Student: The target is the pyrin domain of human NACHT, LRR and PYD domains-containing protein 2: MVSSAQMGFNLQALLEQLSQDELSKFKYLITTFSLAHELQKIPHKEVDKADGKQLVEILTTHCDSYWVEMASLQVFEKMHRMDLSERAKDEVRE

The starting design is a 78-residue minibinder: MSKKAREKLEAFKEFLESQLPDHPKDLEEFDRIQKEYGLEALEKELEKFFKEHPEYAYVYKISKRAMKDIIEEDAKNN

Co-folded model of the target and the binder:
């Protein structure tokens, strides 16, 4: 079951646009500095090996999808990947 | 307000601050309305703001989901 199907945008597809270094940075930021406290409880070892699909599954297992949406937008913007945050925002408009 | 609802509300306010940086006076007004008149008043004020600002349609969709969750969470302890 793809948990990203409950989100307003396709987070897996956006994460697949990141380089490995960028994906590692996303993992660090979303588990350390995200606005969603439930995501900050995720052990770094749990996400360390995750690809984009696995990461979405982990995040949505730990909290409601709208929190994952808000946190992800925040993190993309902190990473200076406004192209990804704007793409996500266009999908949520629908 | 319950502790869990408060935590969700504060996270939601942080999200709004990140998405509406050009509207600091509106953000201050949202905070004042929530503190003085409560969650349902905030919900109505957000709706009013987003109707005047259709460029933020995505923020409004997320805000509607967040506000419903916060209000329902707060109601569980009443």
């Amino acid at each position: 079951m793809v948990s990203s199907a409950q989100m307003g945008f396709n987070l897996q597809a956006l994460l697949e646009q990141l380089s490995q270094d960028e994906l590692s940075k996303f993992k660090y930021l979303i588990t350390t500095f995200s606005l969603a406290h439930e995501l900050q409880k995720i052990p770094h070892k749990e996400v360390d090996k995750a690809d984009g699909k696995q990461l979405v599954e982990i995040l949505t297992t730990h909290c409601d999808s709208y929190w994952v949406e808000m946190a992800s937008l925040q993190v993309f913007e902190k990473m200076h990947r406004m192209d990804l945050s704007e793409r996500a925002k266009d999908e949520v408009r629908e | 307000m319950s502790k869990k609802a408060r935590e969700k509300l504060e996270a939601f306010k942080e999200f709004l601050e990140s998405q509406l940086p050009d509207h600091p006076k509106d953000l201050e007004e949202f905070d004042r309305i929530q503190k003085e008149y409560g969650l349902e008043a905030l919900e109505k004020e957000l709706e009013k703001f987003f109707k005047e600002h259709p460029e933020y349609a995505y923020v409004y969709k997320i805000s509607k989901r967040a506000m419903k969750d916060i209000i329902e969470e707060d109601a569980k302890n009443n």

How does it sit?

Tutor: All structures and binding effects here are predicted by computation, not measured in a laboratory. From binder helix 1, K8 and A11 rest against target W67, and F15 against target L35, M70 and L73. Binder E14 hydrogen-bonds to target Q74, and Q19 to target E77 and K89. From binder helix 4, Y58 meets target L73, K89 and V92, K61 meets target V92 and E94, and I62 covers target M70. Binder R65 and D69 both touch target Y66, with R65 also forming a salt bridge to target E69.

Student: With that as the template, what does E14→K + P24→K + Y58→W + I71→K do?

Tutor: Predicted affinity falls. Binder position 14 trades its hydrogen bond for contact with target L35, while the larger W58 keeps the tyrosine's partners. Positions 24 and 71 lie off the interface. Binder R65 loses its salt bridge, which may contribute, but no single mutation can be blamed.

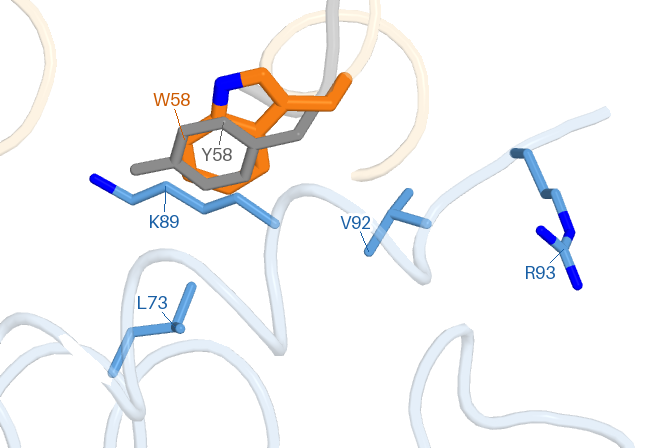
Y58→W is shown with the old side chain gray, the new one orange, and target L73, K89, V92 and R93 blue. The close-ups each come from a single predicted structure, whose polar contacts are dashed; the text follows the consensus of the predictions, so the two can differ.

Student: What about L9→I + Q19→M?

Tutor: Predicted binding is reduced. Binder position 9 stays clear of the target. M19 lies against target L73 and K89 but cannot reproduce glutamine's hydrogen bonds. Binder F15 also leaves target L73 and R65 loses its salt bridge, so the cost may extend beyond the mutated sites.

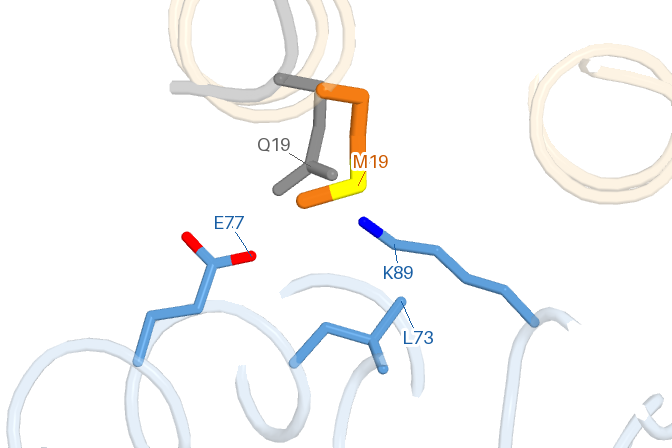
Q19→M appears beside target L73, E77 and K89.

Student: And F15→Y + R65→T + D69→I?

Tutor: This candidate lowers predicted affinity. Binder Y15 retains only target M70, and the short, neutral T65 cannot pair with target E69. Binder I69 removes a negative charge near target D64, but gives up a hydrogen bond to target Y66. The losses plausibly outweigh that relief.

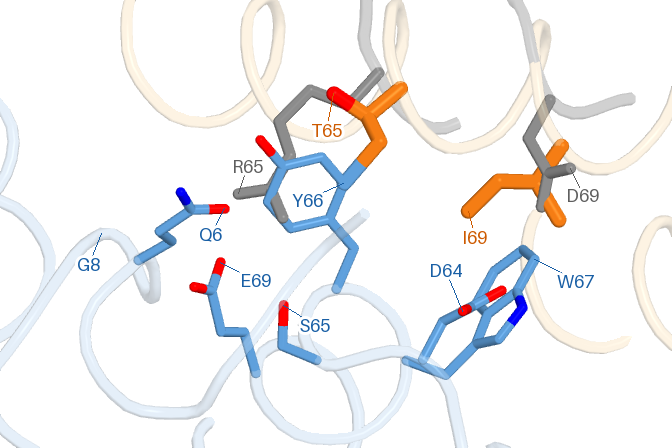
D69→I and R65→T are drawn with target Q6, G8, D64, S65, Y66, W67 and E69.

Student: How does K61→N + I62→N + D69→M fare?

Tutor: Predicted affinity falls sharply, and the binder cannot be placed reliably. Putting polar asparagine where I62 covered target M70 may hurt, though all three mutations alter contacting residues in helix 4.

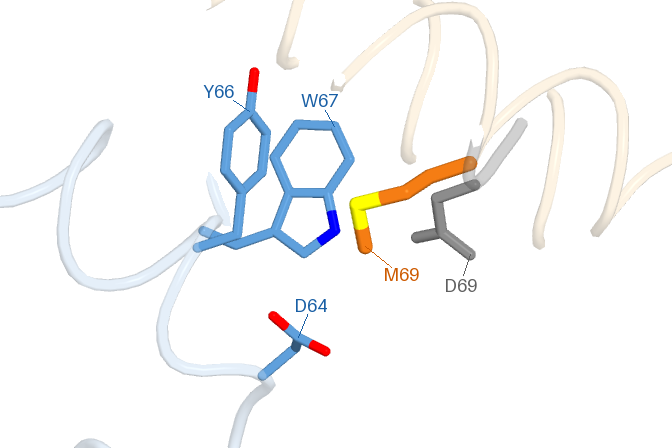
D69→M is shown near target D64, Y66 and W67.

Student: What comes of I33→V + E40→K + E52→K + Y60→E?

Tutor: Predicted binding is reduced. None of these positions, spread over helices 2 to 4, holds a target contact before or after. Hydrogen bonds from helix 1 rearrange, but the contacts offer no direct explanation.

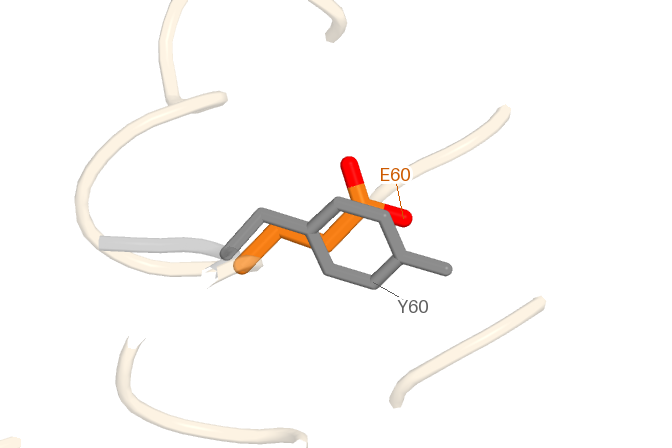
Y60→E has no target residue close enough to draw.

Student: And F12→L + S18→R + Y58→W + D69→S?

Tutor: There is a large fall in predicted affinity. Binder F12 and S18 were at the fringe of the interface, while Y58 and D69 were well engaged. No dependable bound arrangement emerges, so the new contacts are unknown.

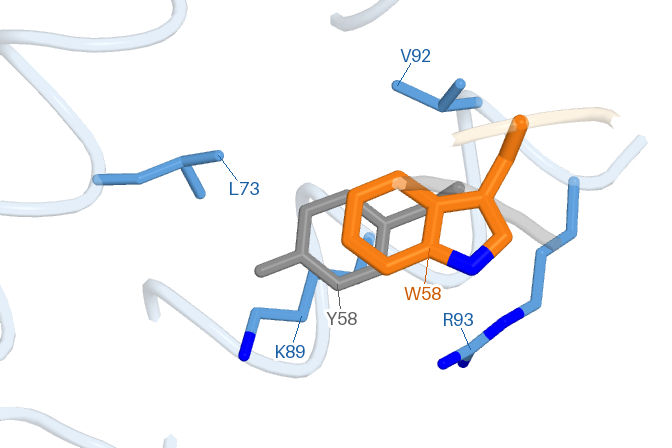
Y58→W appears with target L73, K89, V92 and R93.

Student: What does F12→W + K61→D do?

Tutor: Predicted binding is essentially unchanged, so the template stays. Binder W12 only grazes target W67 and M70, as phenylalanine did. D61 still touches target V92, though it brings a like charge near target E69. The lysine therefore seems dispensable here.

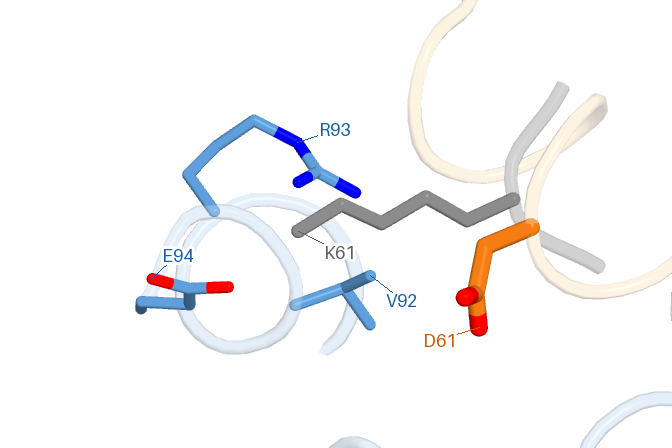
K61→D is drawn beside target V92, R93 and E94.

Student: How about E14→S + K61→D + I62→A + A66→D?

Tutor: Predicted affinity drops steeply, leaving no trustworthy placement. Since K61→D was tolerated in the previous candidate, suspicion falls on the others. Alanine removes most of the side chain covering target M70, and binder D66 puts a charge beside target Y66.

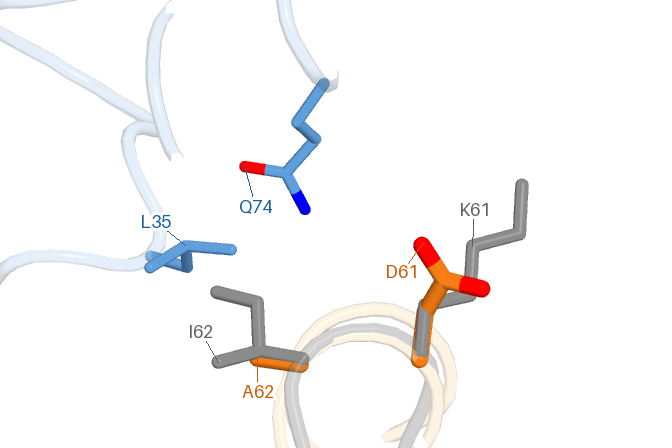
I62→A and K61→D are shown with target L35 and Q74, the old binder laid onto the new pose.

Student: And K8→F + F15→V + A57→D + D69→W?

Tutor: Predicted binding is greatly reduced, and the binder's position becomes uncertain. Valine shrinks the hydrophobic side chain at binder position 15, large rings replace charged contacts at 8 and 69, and peripheral 57 gains a charge. Any of these could spoil the fit.

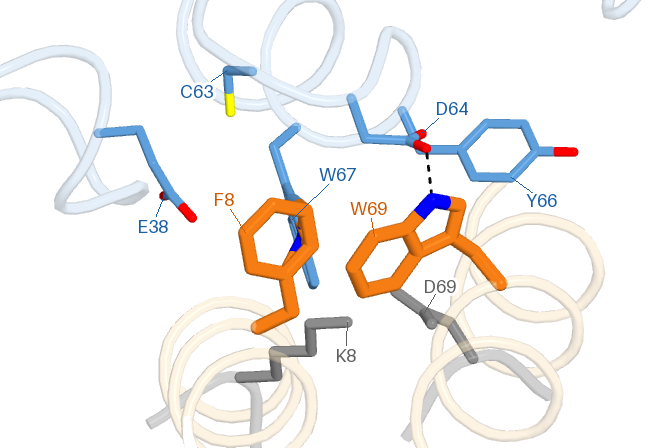
D69→W and K8→F appear with target E38, C63, D64, Y66 and W67.

Student: What happens with A11→S + P24→T?

Tutor: Predicted affinity holds about level, and the template is kept. The hydroxyl of binder S11 can reach the backbone of target L35, giving a hydrogen bond while contact with target W67 persists. Position 24 stays uninvolved. Binder Y58 slips off target L73 and V92, perhaps cancelling the gain.

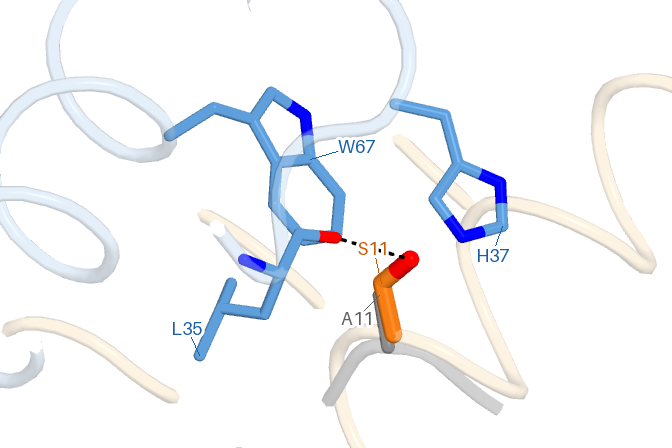
A11→S is shown among target L35, H37 and W67.

Student: And Q19→F + D22→E + Y58→W + A66→M?

Tutor: Predicted affinity falls a long way. Binder F19 meets target L73, Q74 and E77, and M66 meets target Y66, W67 and M70, while loop position 22 touches nothing. But the binder shifts: W58 keeps only target K89, and F15 leaves target M70 and L73. The added bulk may displace existing contacts.

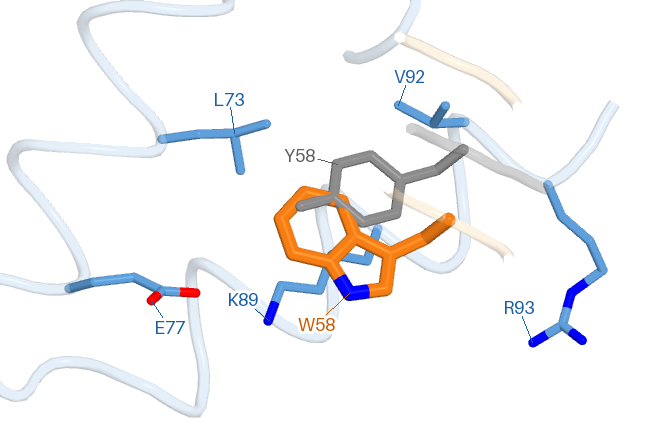
Y58→W is drawn with target L73, E77, K89, V92 and R93.

Student: What about K8→I + K61→Y + I62→M + R65→L?

Tutor: Predicted binding is severely reduced, with no credible complex to inspect. Three positive interface residues disappear, including the partner of target E69, and branched I62 becomes flexible methionine. Extra hydrophobicity apparently cannot substitute for matching charge and shape.

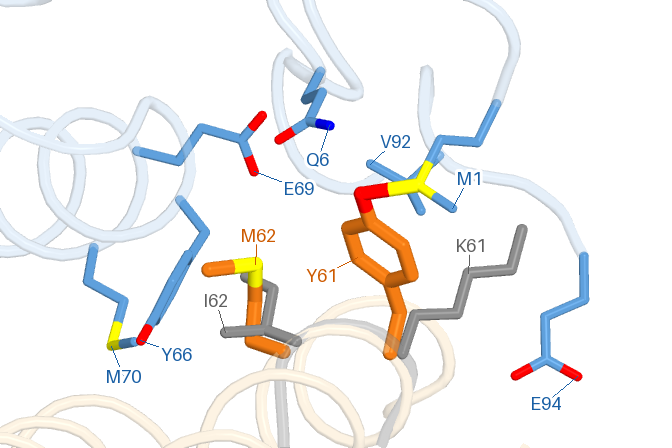
K61→Y and I62→M appear with target M1, Q6, Y66, E69, M70, V92 and E94.

Student: How does E14→L + K61→Q do?

Tutor: Predicted affinity falls. Binder L14 touches target L35 instead of bonding to target Q74, and Q61 merely brushes target V92 and R93. Looser packing against that target loop may contribute.

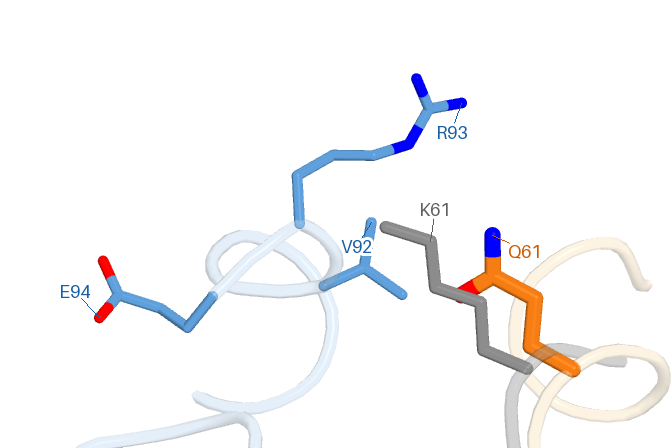
K61→Q is shown beside target V92, R93 and E94.

Student: And E14→N + Q19→M + P21→K + D22→E?

Tutor: Predicted binding is improved, and this candidate becomes the template. Binder N14 and M19 give up the original hydrogen bonds, with M19 now against target Q74. Loop positions 21 and 22 remain out of contact. Meanwhile binder S18 bonds to target Q74, F12 settles on target M70, and I62 reaches target V92. That reseating may explain the gain. Q19→M also appeared in a losing candidate, so its context seems to matter.

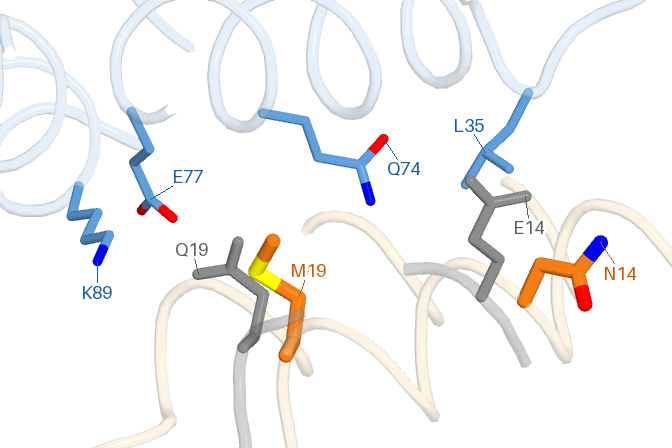
Q19→M and E14→N are drawn with target L35, Q74, E77 and K89.

Student: What does F15→P + R65→Y + A66→Y do?

Tutor: Predicted affinity plunges, and no reliable binding mode remains. Proline removes the ring that met target M70 and probably disrupts helix 1. The tyrosines remove the charge paired with target E69 and may crowd target Y66.

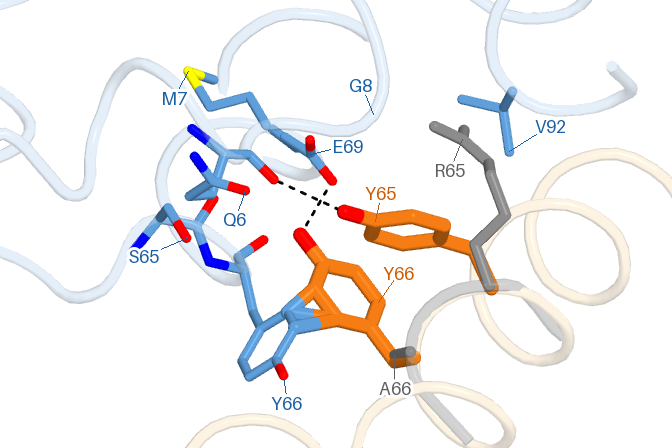
R65→Y and A66→Y appear with target Q6, M7, G8, S65, Y66, E69 and V92, the old binder laid onto the new pose.

Student: How about L9→I + E17→K + E52→K?

Tutor: Predicted affinity rises, making this the template. These positions in helices 1 and 3 have no lasting target contact, and binder K8 and R65 actually lose some packing. The contacts do not explain the improvement.

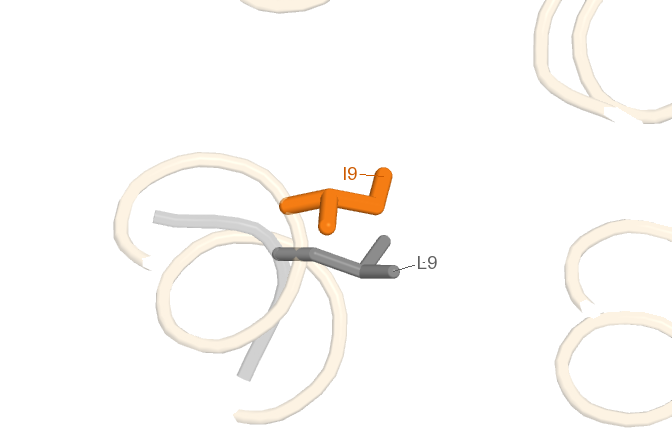
L9→I is shown with no target residue near enough to draw.

Student: And S18→F + A66→M?

Tutor: Predicted binding is much reduced. Binder F18 lies against target F33, L35 and Q74 but cannot make serine's hydrogen bond. M66 touches target Y66, as alanine did. Binder A11 and F12 leave target W67, and K8 loses its salt bridge to target D64, suggesting that the larger side chains unseat helix 1.

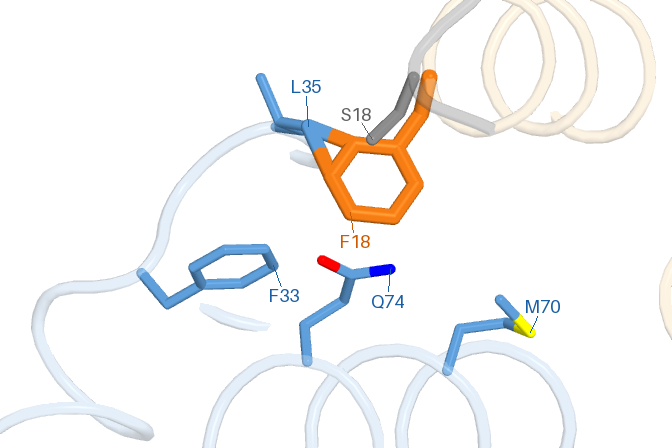
S18→F is drawn with target F33, L35, M70 and Q74, the old binder laid onto the new pose.

Student: What comes of Y37→E + Y60→E?

Tutor: Predicted affinity rises slightly, and both mutations join the template. These positions in helices 2 and 4 engage the target neither before nor after, so contacts leave the small gain unexplained.

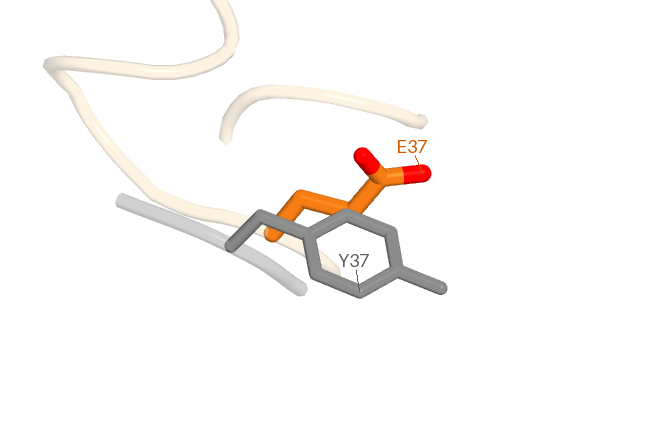
Y37→E appears with no target residue within drawing range.

Student: Which design comes out best?

Tutor: That last candidate, with predicted binding far better than at the start: MSKKAREKIEAFKNFLKSMLKEHPKDLEEFDRIQKEEGLEALEKELEKFFKKHPEYAYVEKISKRAMKDIIEEDAKNN

It carries L9→I + E14→N + E17→K + Q19→M + P21→K + D22→E + Y37→E + E52→K + Y60→E. Its interface is confidently modelled, and among the mutated residues only M19 makes a steady contact, with target M70.

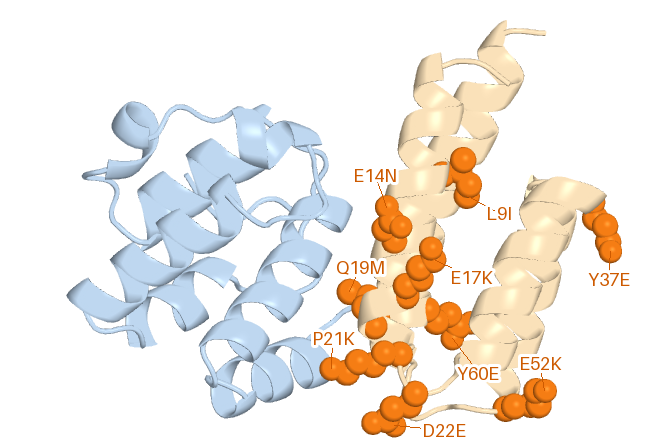
The whole final complex shows the target in pale blue, the binder in pale orange, and side chains that differ from the start as orange spheres.

Student: So what does this target want from a binder?

Tutor: The predictions favor a hydrophobic centre: aromatic F12 and F15 over target W67 and M70, branched I62 against target Y66, M70 and V92, and Y58 against target L73, K89 and V92. Around it they favor positive K8 and R65 opposite target D64 and E69, a small hydroxyl at binder 18 for target Q74, and small residues at binder 11 and 66. Binder D69 hydrogen-bonds to target Y66 and seems worth keeping despite the like charge nearby. Binder 61 appears more forgiving.

They disfavor enlarging binder 18, 58 or 66, and replacing F15, I62 or R65. Those mutations always came with others, so each warning is an inference. Every predicted gain leaves these residues intact and changes the rim of the interface or positions beyond it.